# Side-chain replacements in a minibinder for a HicB-like antitoxin

Target, a bacterial HicB-like antitoxin domain protein: MNVCYPAKVSEDPAGGFCVQFIDLDEAFTEGDTFEEALFNAAEVLTLTLEGRLSEDMEVPEPSQGAKGVHYIAPDAKTQGVLLLRAARGDRSLADLARAMETSWPQAKRLEDPRHWPSLKTLDKAARVLGKRLVLSIE

Starting binder, 94 residues: MKVDFSKKKAFIVVLYLEDGFRIYARGEGKKYELKDGKVIIEDEEDGKIEIIDSKKEIKEFIKSLKEALKSLKSFKKNPYAKKILEELDKLEKQ

The predicted pose of the binder on its target:
């Protein structure tokens, strides 16, 4: 699963750069420089995904193959939530909790966008779901 | 309550739900949520929560949000901009 969302970044004729995520209409921002706009894009993406997850709204998969876009990642805890939701798929949280030998609330917490889980916990969740956690810093 | 949502370090997200909308905002080390007639404020450093339910303070918060959104070039290009301002106007009146 890809956790990077495509955003259109356009230079404004009066200066600066505007950002609009194509999968998330409410996710937009700007910056005075290109680098600032990309930084702000990651911040607003994180806030948007936190909001949608907290409200039990649909979180669409990132569009692929879009032209003229920049792919932006949210913060690491939000990436973890998205990855675990995808890996869990149709399995219930109760099944995940049993496989991890933990409580329902603790398994639910892995999908809480405000919670920073340990690497050990993320690794265990991936293994019981038949997956392998792969980390990269880009 | 007066907040400075200057475009530096300030982010505003408006979500539309079947039973209304939600505002999530972030700025100057604080997170803000407008929900169910209340403003919830979380300090990002220590996690302390403050709840504002005064109509006067909520109107001031909404007014500050509208000013911040109108100042963003990206907001004027957003397809929801008109709808967002209309909903904020309704909340500000009552």
């Amino acid at each position: 699963m890809n956790v990077c969302y495509p955003a259109k970044v356009s230079e404004d004729p009066a200066g600066g750069f505007c950002v609009q995520f194509i999968d998330l209409d409410e996710a937009f921002t700007e910056g005075d420089t290109f680098e600032e706009a990309l930084f702000n894009a990651a911040e607003v993406l994180t806030l948007t995904l936190e909001g949608r997850l907290s409200e039990d709204m649909e979180v669409p998969e990132p569009s692929q193959g879009a032209k003229g876009v920049h792919y932006i990642a949210p913060d690491a805890k939000t990436q973890g939530v998205l990855l675990l939701r995808a890996a869990r798929g149709d399995r219930s949280l109760a099944d995940l909790a049993r496989a991890m030998e933990t409580s329902w609330p603790q398994a639910k917490r892995l999908e809480d966008p405000r919670h920073w889980p340990s690497l050990k916990t993320l690794d265990k969740a991936a293994r019981v779901l038949g997956k392998r956690l792969v980390l990269s810093i880009e | 309550m007066k907040v400075d949502f200057s475009k530096k370090k300030a982010f505003i997200v408006v979500l539309y739900l079947e039973d209304g909308f939600r505002i999530y905002a972030r700025g100057e080390g604080k997170k803000y949520e407008l929900k169910d007639g209340k403003v919830i404020i979380e300090d990002e450093e220590d996690g302390k929560i403050e709840i504002i339910d005064s109509k006067k303070e909520i109107k001031e918060f909404i007014k500050s949000l509208k000013e911040a959104l109108k100042s963003l070039k990206s907001f004027k290009k957003n397809p929801y901009a008109k709808k967002i301002l209309e909903e904020l106007d309704k909340l500000e009146k009552q």

The target site includes a helical face (E43, V44, L47, T48, G51, E55), strand residues (C18, F28, T29, E30) and the loop residues D25, E26 and M57. The binder's first two strands meet the helical face, while its residues 72 to 80 lie along the target's strands and loop.

Every structure and outcome here is computed, and none is measured. Each variant is built on and compared with the reference, the best design so far. All replacements are in the binder.

## F11->K + L15->Y

What happens when F11->K and L15->Y put more polar side chains on the first strand?

Result: The pair is predicted to weaken binding. K11 keeps the phenylalanine's neighbors and adds a salt bridge to target E43, while Y15 adds hydrogen bonds to target E26 and the T48 backbone. These bonds may not repay the cost of burying polar groups. The starting design remains the reference.

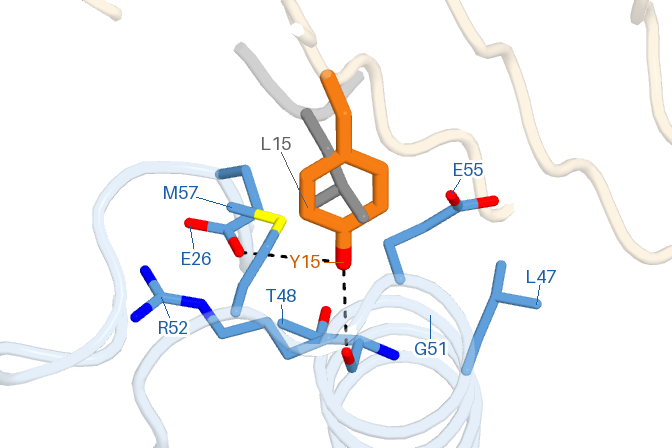
L15->Y near target E26, T48, G51 and M57, with the old side chain gray, the new one orange and target residues blue. Throughout, dashed lines are the polar contacts of just the one model drawn; some don't hold up in repeat predictions, and the text doesn't count them.

## Y16->S + K35->I

Do Y16->S and K35->I, on the first and third strands, matter?

Result: The prediction is essentially unchanged, and the reference stays. Before and after, position 16 only grazes target M57 and position 35 only grazes target E55, which probably explains the tolerance.

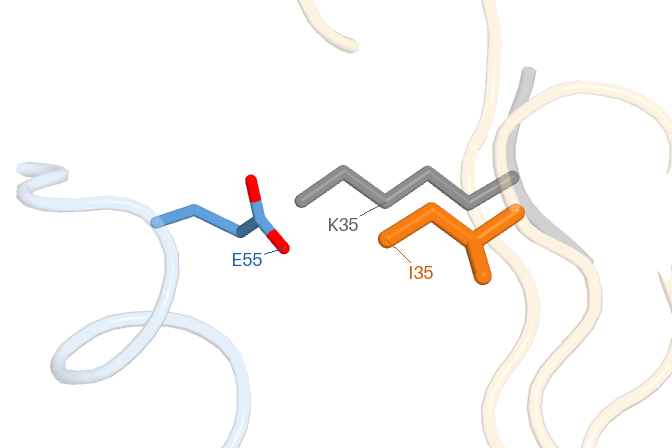
K35->I beside target E55.

## R26->Y + S74->H

How does the binder fare with the rings introduced by R26->Y and S74->H?

Result: It comes out behind in the prediction. Y26, on the second strand, lacks the arginine's salt bridge to target E43. H74, in the second helix, keeps a backbone hydrogen bond to target E30 but loses the serine's other bonds to target T29 and E30. Either loss could be responsible.

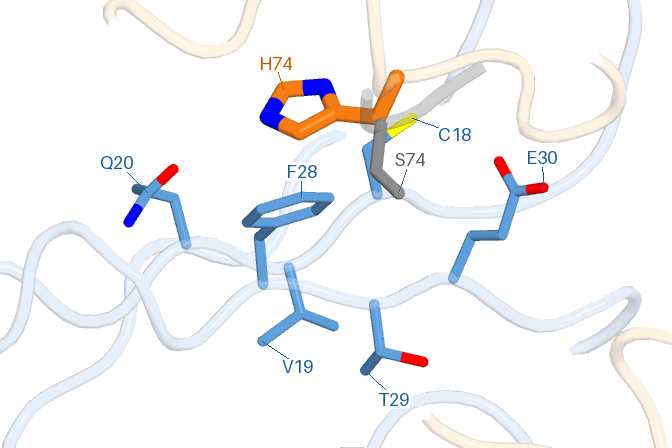
S74->H near target C18, F28, T29 and E30.

## F11->W

What does a larger ring, F11->W, do on the first strand?

Result: This is a predicted loss. F11 rests against target N40, E43 and V44, whereas W11 makes only glancing contacts. The binder repositions, and its V13 leaves target E26, L47 and T48. Tryptophan seems too bulky for this spot.

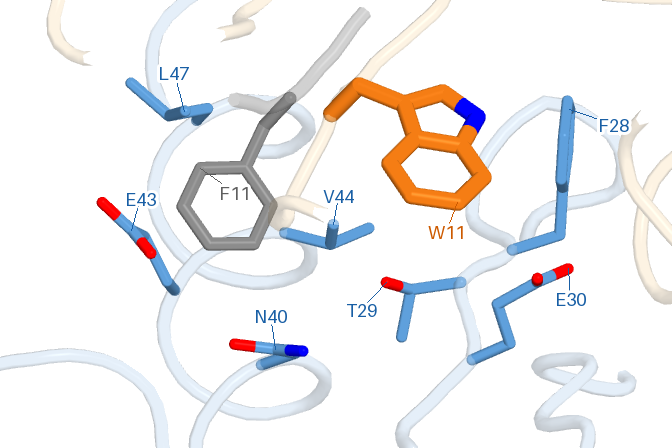
F11->W near target N40, E43, V44 and L47.

## Y80->L

What follows from Y80->L in the third helix?

Result: The replacement is predicted to stabilize the complex, and the variant becomes the reference. L80 gives up the tyrosine's hydrogen bond to target D25 but lies against both D25 and E26. Binder L69 also reaches target F28. Closer packing plausibly outweighs the lost bond.

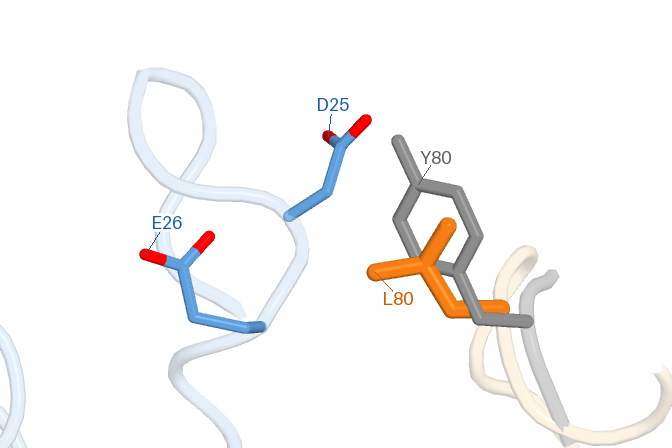
Y80->L beside target D25 and E26.

## K9->R + L15->P

What is the effect of K9->R in a loop with L15->P in the first strand?

Result: The variant is less likely to bind, by the model. R9 loses the lysine's faint contact with target F39. L15 lies among target E26, G51, R52 and M57, but P15 only brushes M57. The binder shifts and its F11 loses its contacts. Proline may distort the strand here, though its effect is not isolated.

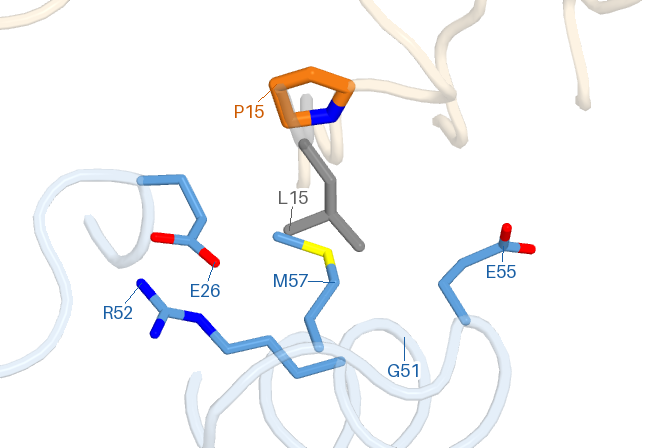
L15->P near target E26, G51, R52 and M57.

## K9->R + L69->I

How do two conservative replacements, K9->R and L69->I, turn out?

Result: Together they give a predicted loss. R9 now rests on target F39, but I69, in the first helix, loses the leucine's contact with target F28. Isoleucine branches nearer the backbone and may not reach the ring. Arginine could also contribute, since both variants carrying it fall behind.

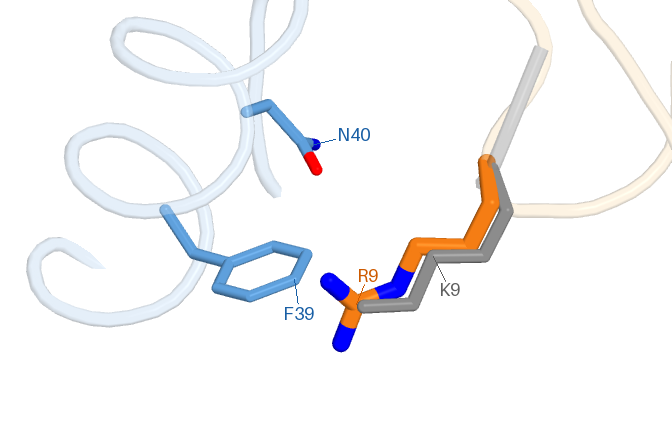
K9->R near target F39 and N40.

## A25->Q

What does A25->Q do on the second strand?

Result: It is predicted to destabilize the complex. A25 just brushes target L47, and Q25 has no lasting target contact. Binder V13 also loses target E26 and T48, so the longer side chain may disturb how the strands sit.

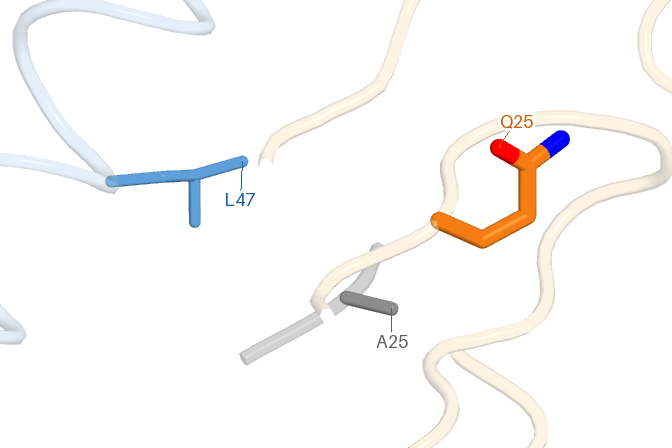
A25->Q near target L47.

## R22->L

What comes of removing a second-strand charge with R22->L?

Result: Binding is predicted to weaken. R22 forms a salt bridge with target E55, which leucine cannot replace, and binder Y24 loses its hold on E55 as well. The arginine appears to help secure both side chains at this glutamate.

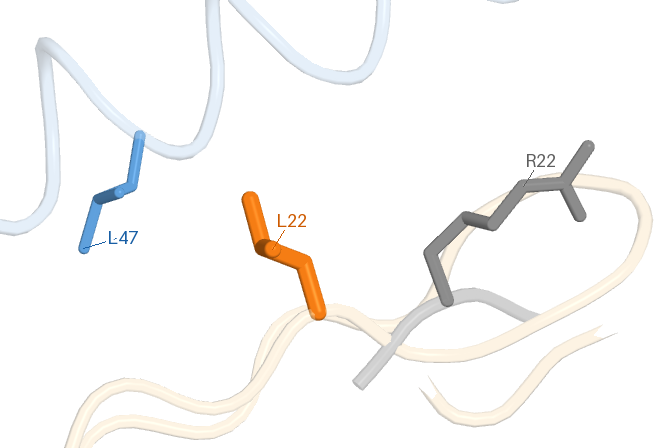
R22->L near target L47, with the old binder overlaid on the new pose.

## V13->K

How does V13->K affect the first strand's fit?

Result: The predicted loss is large. V13 nestles against target E26, L47 and T48. K13 still meets L47 and T48 and hydrogen-bonds to the L47 backbone, but binder Y24 loses target L47 and E55. A long, charged side chain probably disrupts this largely nonpolar patch.

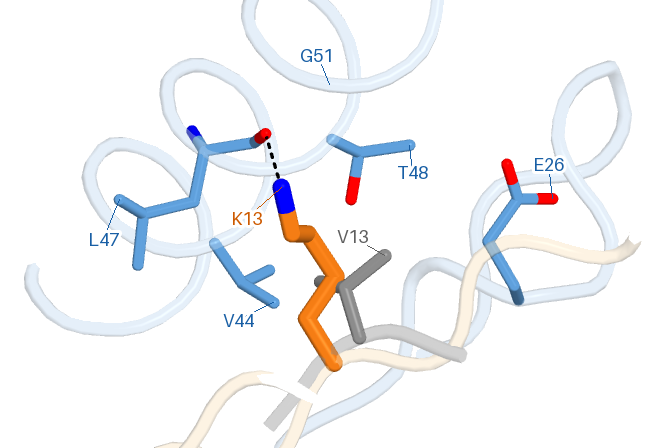
V13->K near target E26, V44, L47, T48 and G51.

## Y24->E + L72->R

What happens when Y24->E and L72->R add opposite charges?

Result: The variant comes out far behind in the prediction. Y24, on the second strand, covers target L47 and G51 and hydrogen-bonds to target E55. E24 does none of this and may be repelled by the acidic surface. In the loop, R72 gains a salt bridge to target E30, but that does not rescue the pair.

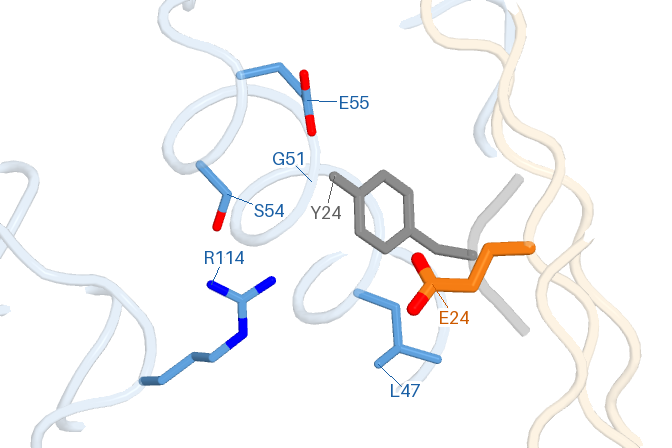
Y24->E near target L47, G51, S54 and E55.

## L72->R + F75->S

What if L72->R is paired with F75->S in the second helix?

Result: There is no clear predicted change, so the reference stays. R72 touches target E30 as leucine does, and S75 largely gives up the phenylalanine's contact with target F28. The contacts do not explain why that is tolerated. The outcome does suggest that Y24->E drives the previous loss.

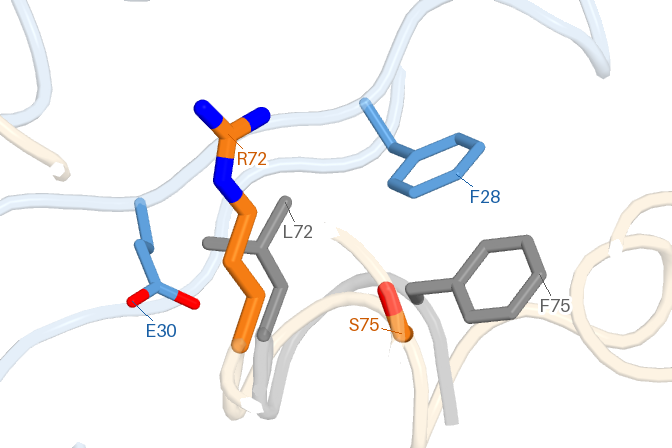
L72->R + F75->S beside target F28 and E30.

## V14->P + L72->M

How do V14->P in the first strand and L72->M in the loop fare?

Result: The pair gives a predicted gain and joins L80 in the new reference. V14 only skims target E26, while P14 sits against both E26 and F28. M72 keeps the contact with target E30 and also reaches F28. Fuller nonpolar coverage of that ring is a plausible reason, but neither replacement can be credited alone.

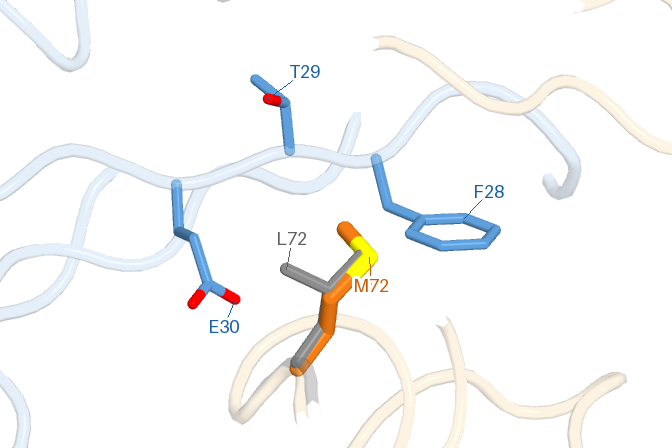
L72->M near target F28, T29 and E30.

## L15->E

What does an acidic side chain, L15->E, do on the first strand?

Result: Binding is predicted to weaken sharply. E15 loses the leucine's contact with target M57 and brings a negative charge close to target E26. Binder V13 and P14 lose E26 too. Repulsion probably compounds the loss of nonpolar contact.

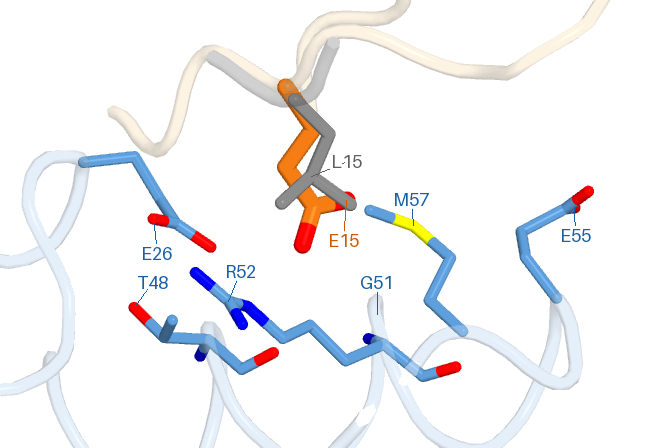
L15->E near target E26, G51, R52 and M57.

## F11->D + M72->L

What follows when F11->D accompanies a return to leucine, M72->L?

Result: The variant is less likely to bind, by the model. D11 loses target N40 and puts like charge beside target E43. Meanwhile, L72 lacks the methionine's contact with target F28, and binder P14 loses that ring too. Both replacements may contribute.

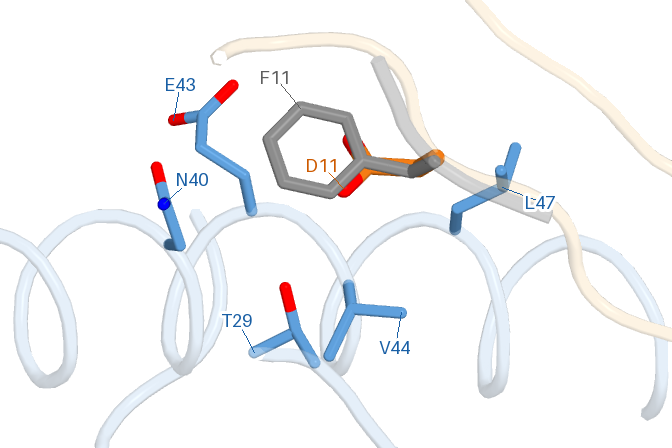
F11->D near target N40, E43, V44 and L47.

## L69->W + S74->M

How do larger side chains in the helices, L69->W and S74->M, fare?

Result: The prediction stays about level, and the reference is kept. W69 meets target F28 as leucine does. M74 gives up hydrogen bonds to target T29 and E30, keeping the backbone bond to E30, and newly touches target V19. Added packing may offset the lost bonds.

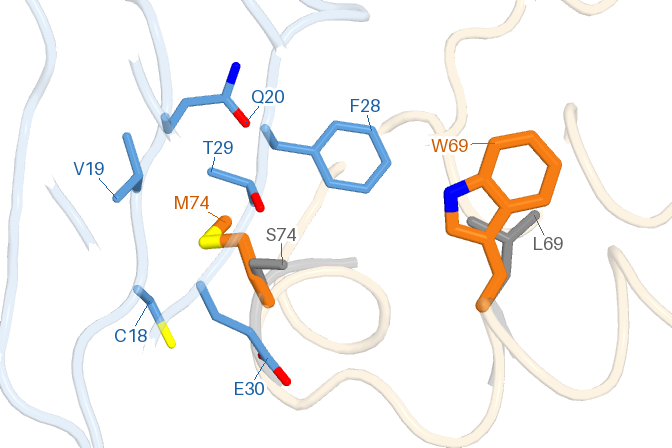
S74->M + L69->W near target C18, V19, F28, T29 and E30.

## The final design

The best design carries V14->P + L72->M + Y80->L. It comes out far ahead of the start in the prediction, with a confidently modelled interface.

Final binder: MKVDFSKKKAFIVPLYLEDGFRIYARGEGKKYELKDGKVIIEDEEDGKIEIIDSKKEIKEFIKSLKEALKSMKSFKKNPLAKKILEELDKLEKQ

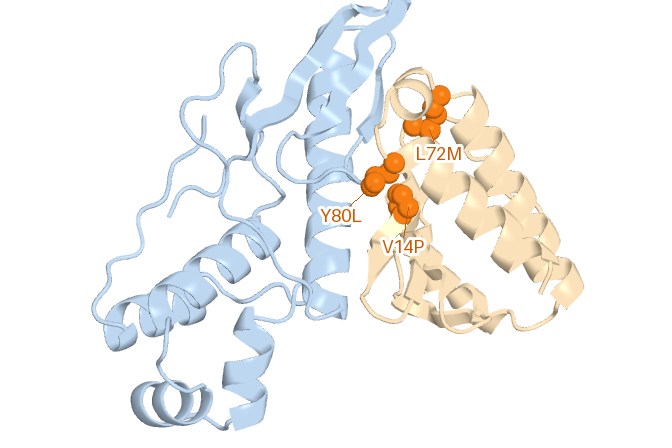
The final complex, with the target pale blue, the binder pale orange and side chains that differ from the start as orange spheres.

## What this target wants

Along the target's helical face and adjoining loops, the predictions favor a fitted nonpolar strip of binder F11, V13 and L15. They also favor binder Y24 covering target L47 and pairing with binder R22 at target E55. Binder R26 supplies a positive charge for target E43, though it is never tested alone.

Around target F28 and the D25–E26 loop, the favored binder has nonpolar P14, L69, M72 and L80. Binder S74 hydrogen-bonds to target T29 and E30, although a variant with methionine there holds level. Binder positions 16, 35 and 75 appear tolerant in the pairs tried.

The predictions argue against charge at binder positions 11, 13, 15 and 24, especially acids near target E26, E43 or E55. They also disfavor tryptophan at 11, glutamine at 25 and leucine at 22. New hydrogen bonds and salt bridges do not by themselves bring a predicted gain, and both variants that advance add nonpolar contact with target F28.